Scientist: The target is a bacterial ASCH domain-containing protein: MKRIQFVSDPLVEQIIEGKKTASVAKVGEVEHDEDEYNSALVVGEYYAVYDSQFIHKCTIRIAAMELCRWNAIPERLWRGETNASAEEFKQDHLDYFHNPPEDFEFIAYYFELTEIVNSACVGYSNLT

The starting nanobody, numbered sequentially along its chain, is: QVQLVESGGGVVQPGRSLRLSCAASGSISSILSMGWYRQAPGKQRELVASIFRSDGYTNYADSVKGRFTISRDNSKNTMYLQMNSLKPEDTAVYYCYALAWSPITPDTYRIAQYWGQGTQVTVSS

Predicted complex (target, then binder):
């Protein structure tokens, strides 16, 4: 199964709660696997979602992608990122995109939660 | 899936004009964005101009604003770069590029980058 790691645990909790339904990638990153923690992004495929400690928390299916411009943030994207506005979305992603110019292109991907790993079972298995 | 072929490069004197063409073929309905990059010897490839397919939004590098114009002819699946007031600093290999949907299986696909082979533009007296 392909993999996605979120180094911010609140983002994984938002996915599990059904609040976060979108995320972003850089154009160059969607074409290849670069490490064992993050797989290439492909519409129609399933992804094991890992937290900051590389614990499998849930499974998603990527349902759609969209090529976006920094000066035209889609409402679906900032709502799926749990933001209140395009401006809040941009503020939250400045560091990730390294203060991008107005015309910067990036990828939005949209996903559906398909499985939640039982955290009680995960907690018991980690008692060592 | 998408093939891109550039033409229109050449050697010209400063202050003259050239028009580059990029003919797209294959899965052209899958194209999301097209544009031009250039690479001078010893430099990194840089964006020159682009056009976003969904709304026609155009973007230009600061160094070419007011001199270069990107356009497209949908009836010929061809993108153009009109280069006016050429300077020696514009000397480079110019590459057409596209971002397009790329199917992997009948049920899976991704966005991929496609590049032309490049066309040389030389501006010298």
């Amino acid at each position: 199964m392909k993999r996605i790691q979120f180094v911010s645990d609140p983002l994984v909790e938002q996915i599990i709660e059904g609040k976060k339904t979108a995320s972003v990638a850089k154009v160059g990153e969607v074409e290849h696997d670069e490490d064992e923690y993050n797989s290439a992004l492909v519409v129609g495929e399933y992804y094991a979602v890992y937290d900051s400690q590389f614990i499998h928390k849930c499974t998603i299916r990527i349902a759609a992608m969209e090529l976006c411009r920094w000066n035209a943030i889609p409402e679906r994207l900032w709502r799926g990122e749990t933001n209140a506005s395009a401006e809040e979305f941009k503020q939250d992603h400045l560091d990730y995109f390294h203060n991008p110019p107005e015309d910067f292109e990036f990828i939005a991907y949209y996903f559906e939660l398909t499985e939640i790993v039982n955290s009680a079972c995960v907690g018991y298995s980690n008692l060592t | 899936q998408v093939q891109l072929v550039e033409s229109g490069g050449g050697v010209v004197q400063p202050g003259r004009s050239l028009r580059l063409s990029c003919a797209a073929s294959g899965s052209i309905s899958s194209i999301l964005s097209m544009g031009w990059y250039r690479q001078a010897p010893g430099k990194q490839r840089e964006l020159v101009a682009s056009i976003f397919r969904s709304d026609g939004y155009t973007n230009y590098a600061d160094s070419v604003k007011g001199r270069f114009t990107i356009s497209r002819d949908n009836s010929k699946n061809t993108m153009y770069l009109q280069m006016n007031s050429l300077k020696p600093e514009d000397t480079a290999v110019y590459y057409c590029y596209a971002l397009a949907w790329s199917p992997i299986t009948p049920d899976t696909y991704r966005i991929a980058q496609y590049w032309g082979q490049g066309t040389q533009v030389t501006v010298s007296s």

How does it sit?

Colleague: The binder's CDR1 and CDR2 loops meet the target's Leu67, Arg69, Asn71, Asp103 and Glu105. Its CDR3 runs along the target's Val42 to Glu45 and also reaches Val27, Glu31, Met65, Leu67 and Ile107. All structures and binding outcomes here are computed, not measured.

Scientist: The first step is Thr108Lys in CDR3, where threonine rests against the target's Val42, Gly44 and Glu45. What happens?

Colleague: It is predicted to stabilize the complex and becomes the template, the best design so far. Lysine keeps those contacts and adds a salt bridge to Glu45, the likely source of the gain.

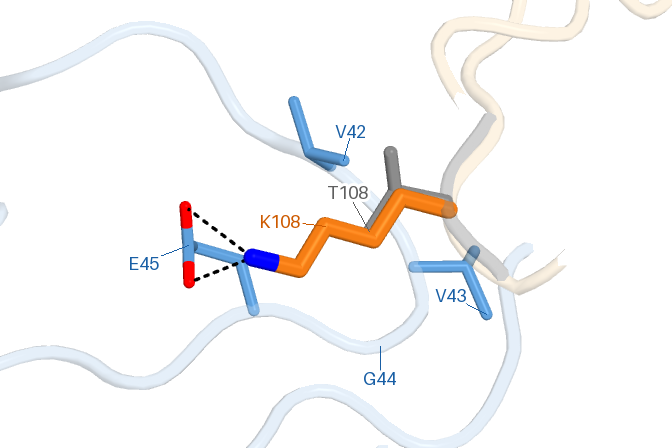
Thr108Lys beside target Val42 to Glu45, with the old side chain gray, the new one orange and target residues blue. In every panel, a dashed line is a polar contact in that particular model; the description keeps to bonds found in a majority of the models.

Scientist: Next door, Tyr109 leans on the target's Val43, and their backbones share a hydrogen bond. What about Tyr109Arg?

Colleague: Predicted binding is essentially unchanged, so tyrosine stays. Arginine loses the packing but keeps the hydrogen bond, which needs no particular side chain.

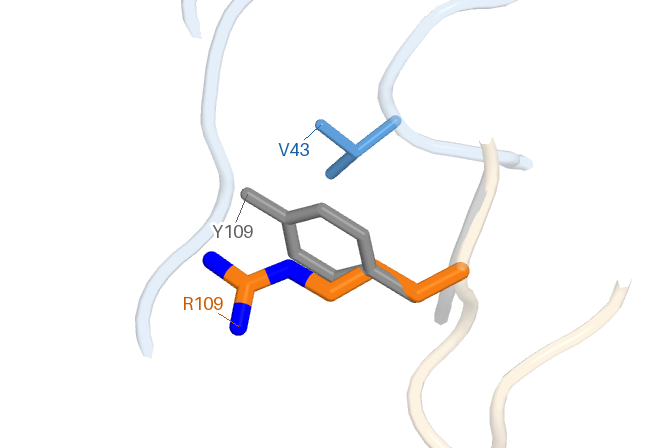
Tyr109Arg near target Val43.

Scientist: And Ala112Val, where CDR3 only grazes the target's Glu31?

Colleague: That is a large predicted loss, with no reliable bound arrangement. The branched side chain may crowd the loop, though there are no contacts to confirm it.

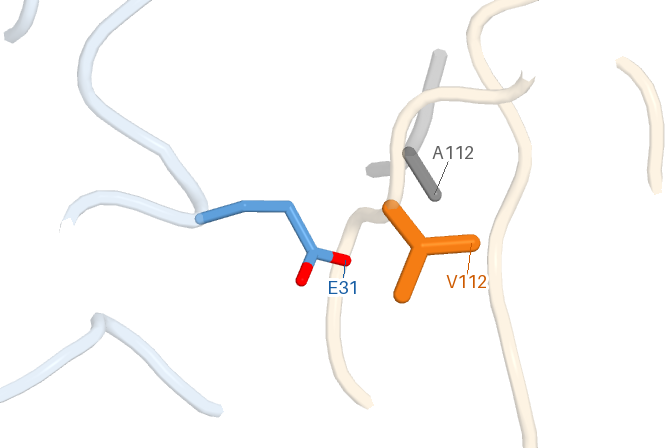
Ala112Val near target Glu31.

Scientist: Arg53 in CDR2 has no lasting contact with the target. Does Arg53Ile matter?

Colleague: It is predicted to boost binding and joins the template. Isoleucine makes no lasting contact either, so the contacts leave this gain unexplained.

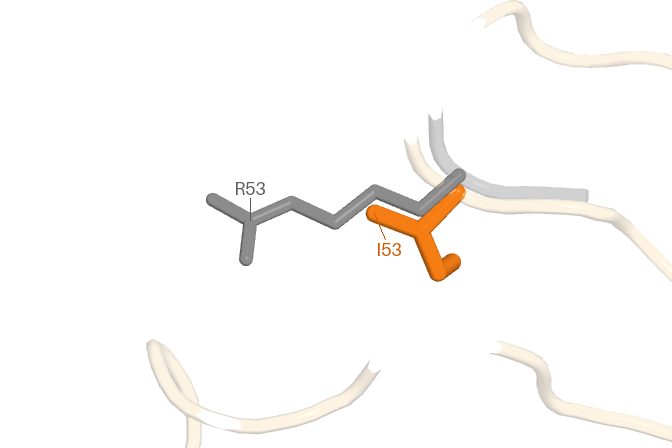
Arg53Ile, with no target residue close enough to draw.

Scientist: Asp55, in the same loop, forms a salt bridge with the target's Arg69. How does Asp55Gln fare?

Colleague: It is predicted to destabilize the complex severely. Neutral glutamine hardly reaches Arg69, while the binder's Phe52 loses contact with target Cys68, and its Gln113 with Glu31. The charge pair probably helps seat the whole nanobody.

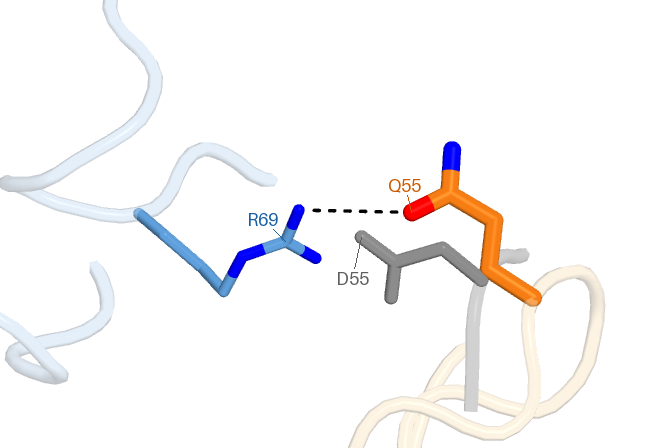
Asp55Gln near target Arg69.

Scientist: In the current template, CDR3's Arg110 lies against the target's Val42. What does Arg110Ile do?

Colleague: Predicted binding diminishes sharply, and no dependable pose emerges. Isoleucine might seem a natural partner for valine, but arginine's reach or charge may matter here.

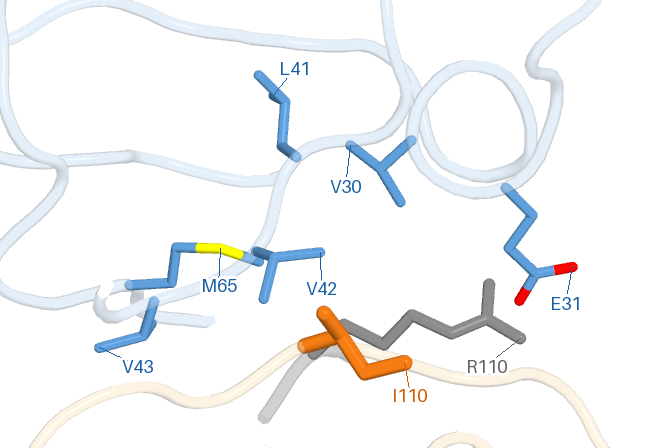
Arg110Ile laid onto the earlier design's pose, near target Glu31, Val42 and Val43.

Scientist: Leu32 in CDR1 touches the target's Leu67. What about its isomer, with Leu32Ile?

Colleague: The predicted loss is large. Isoleucine still meets Leu67, but the binder's Ser33 loses its hydrogen bond to target Glu105, and Phe52 leaves Cys68. Branching nearer the backbone may shift the neighbouring residues.

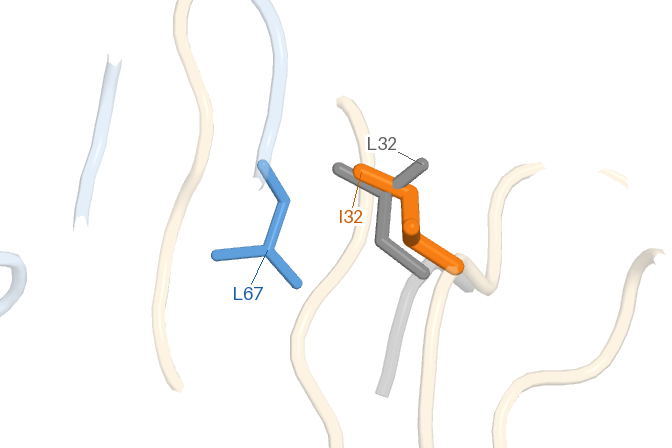
Leu32Ile near target Leu67.

Scientist: The template's Lys108 contacts the target's Gly44 and pairs with Glu45. How does Lys108Phe compare?

Colleague: It is predicted to diminish binding. The ring covers Val42, Gly44 and Glu45 but cannot form the salt bridge, which seems worth more than the added packing.

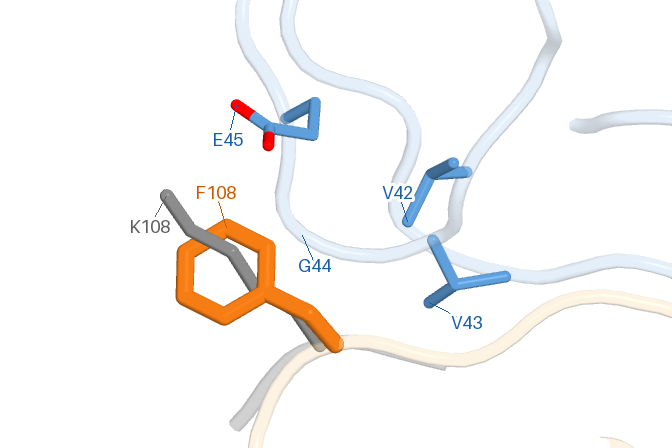
Lys108Phe beside target Val42 to Glu45.

Scientist: And Lys108Trp, replacing that same partner of Gly44 and Glu45?

Colleague: A large predicted loss follows, with the binder's placement uncertain. Tryptophan also lacks the charge, and its greater bulk may be harder to accommodate. Lysine stays.

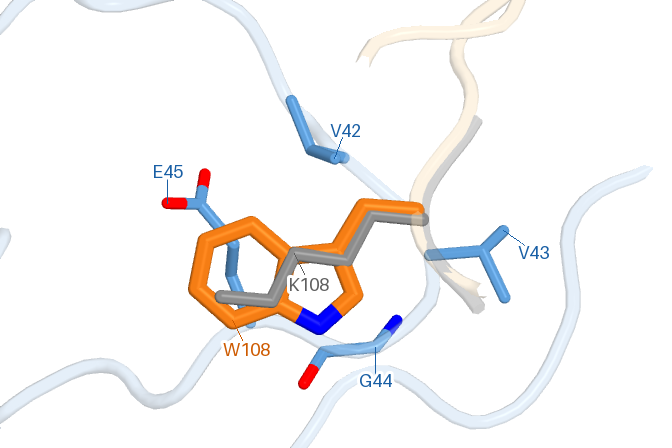
Lys108Trp beside target Val42 to Glu45.

Scientist: CDR2's Tyr57 rests on the target's Arg69 and Asp103 and hydrogen-bonds to Asn71. What comes of Tyr57His?

Colleague: This replacement is a predicted gain and enters the template. Histidine keeps only the Arg69 contact. A smaller ring may fit more comfortably, but the contacts alone do not account for the improvement.

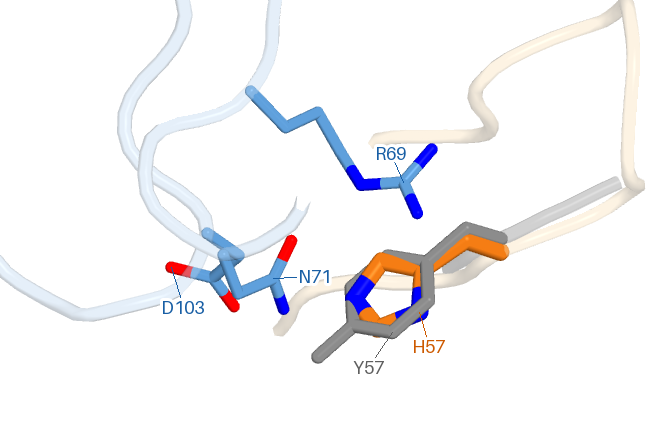
Tyr57His near target Arg69, Asn71 and Asp103.

Scientist: The binder's Ala112 now sits against the target's Glu31. How does Ala112Val do on this template?

Colleague: It is predicted to destabilize the complex, though less drastically than before. Valine still touches Glu31, but the binder's Ile111 moves from target Leu67 to Met65, and Trp101 picks up Val43. Extra bulk probably displaces CDR3.

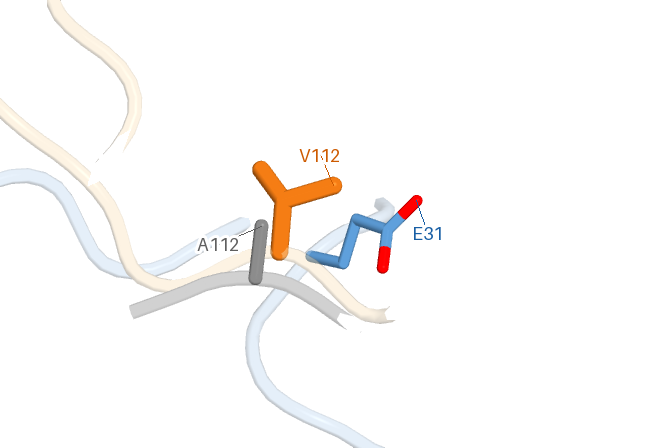
Ala112Val near target Glu31.

Scientist: And Tyr109Arg here, with tyrosine still packed and backbone-bonded to the target's Val43?

Colleague: This time it is a predicted loss. The hydrogen bond again survives without the packing. The binder's Ile111 also trades Leu67 for Met65, Trp101 gains Val43, and Lys108 gains Val42. The ring may steady the loop to a degree that depends on the template.

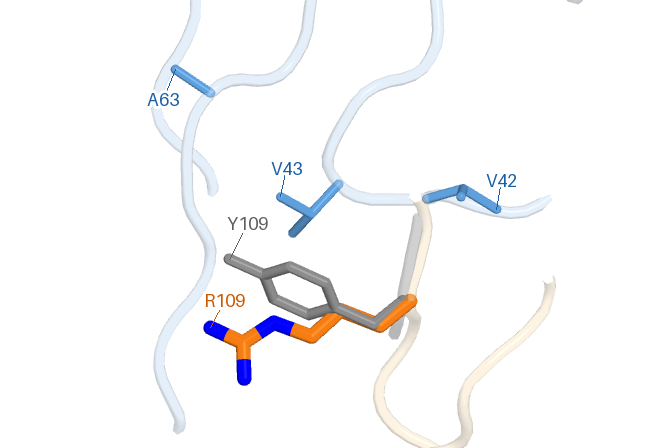
Tyr109Arg near target Val42, Val43 and Ala63.

Scientist: CDR3's Gln113 contacts the target's Val27 and Glu31, and its backbone hydrogen-bonds to Glu31. What about Gln113Arg?

Colleague: Binding is predicted to diminish. Arginine only brushes Val27 and Gly28, and the Glu31 contacts vanish. Despite its opposite charge, it apparently cannot settle beside that glutamate.

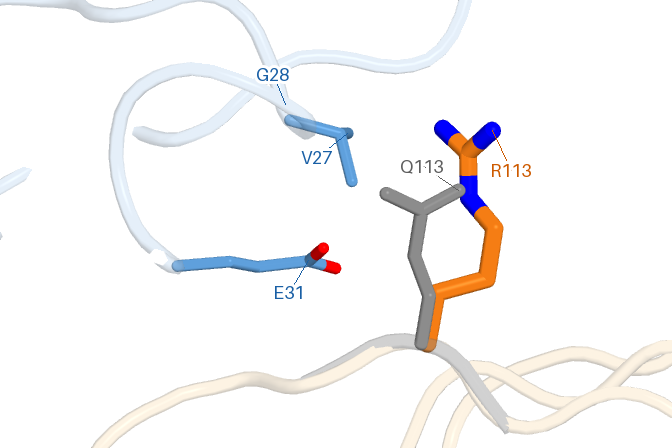
Gln113Arg near target Val27, Gly28 and Glu31.

Scientist: Ile111, also in CDR3, nestles against the target's Glu66, Leu67 and Ile107. What happens with Ile111Lys?

Colleague: It is predicted to destabilize the complex greatly, leaving no trustworthy pose. Burying a charge against leucine and isoleucine is probably too costly, even with Glu66 nearby.

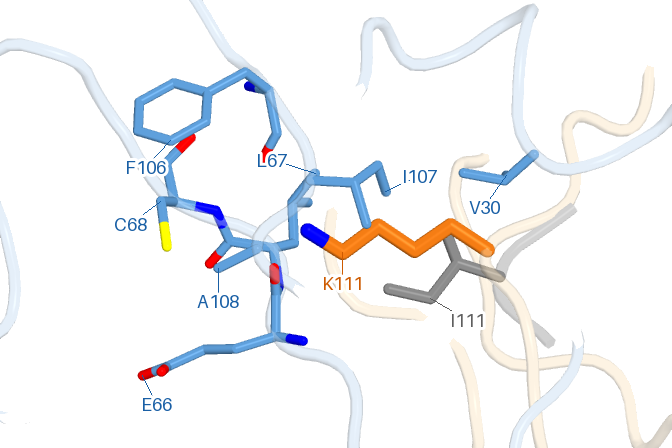
Ile111Lys laid onto the earlier design's pose, near target Glu66, Leu67 and Ile107.

Scientist: Phe52 in CDR2 lies across the target's Leu67, Arg69 and Glu105. And Phe52Arg?

Colleague: That brings a large predicted loss. Arginine hydrogen-bonds to the Leu67 backbone and touches Arg69, but this puts two positive charges together. Repulsion and the loss of the ring's packing likely outweigh the new bond.

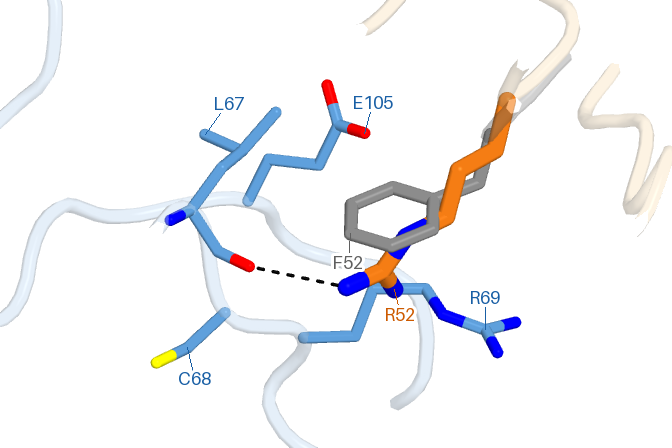
Phe52Arg near target Leu67, Cys68, Arg69 and Glu105.

Scientist: Which design comes out best overall?

Colleague: The one carrying Thr108Lys, Arg53Ile and Tyr57His, a large predicted gain over the start, with a confidently modelled interface: QVQLVESGGGVVQPGRSLRLSCAASGSISSILSMGWYRQAPGKQRELVASIFISDGHTNYADSVKGRFTISRDNSKNTMYLQMNSLKPEDTAVYYCYALAWSPITPDKYRIAQYWGQGTQVTVSS

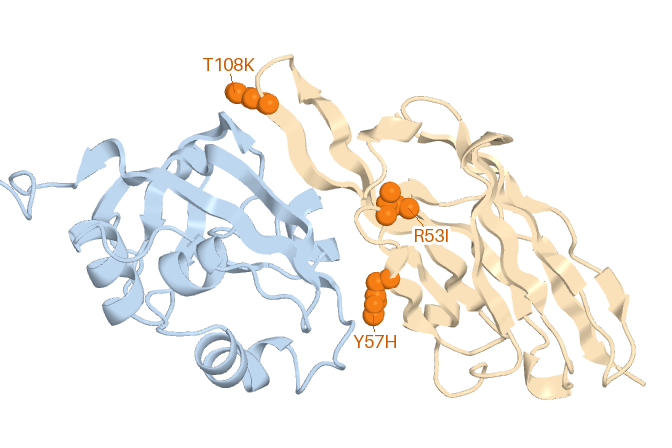
The final complex, with the target pale blue, the binder pale orange and side chains that differ from the start as orange spheres.

Scientist: So what does this target want from a binder?

Colleague: The predictions favor a hydrophobic centre flanked by matched charges. The binder's Leu32, Phe52 and Ile111 cover the target's Leu67, while Asp55 pairs with Arg69 and Lys108 with Glu45. In CDR3 they favor keeping Tyr109 on Val43, Arg110 by Val42, and small Ala112 and neutral Gln113 against Glu31. They also prefer Ile53 and His57 in CDR2, for less evident reasons.

They disfavor positive charge at binder positions 52 and 111, a neutral replacement for Asp55, aromatic rings at 108, and branching near the backbone at 32, 110 or 112. A nearby opposite charge on the target is not enough, since it seems to help only when the side chain can pair with it without disturbing the surrounding fit.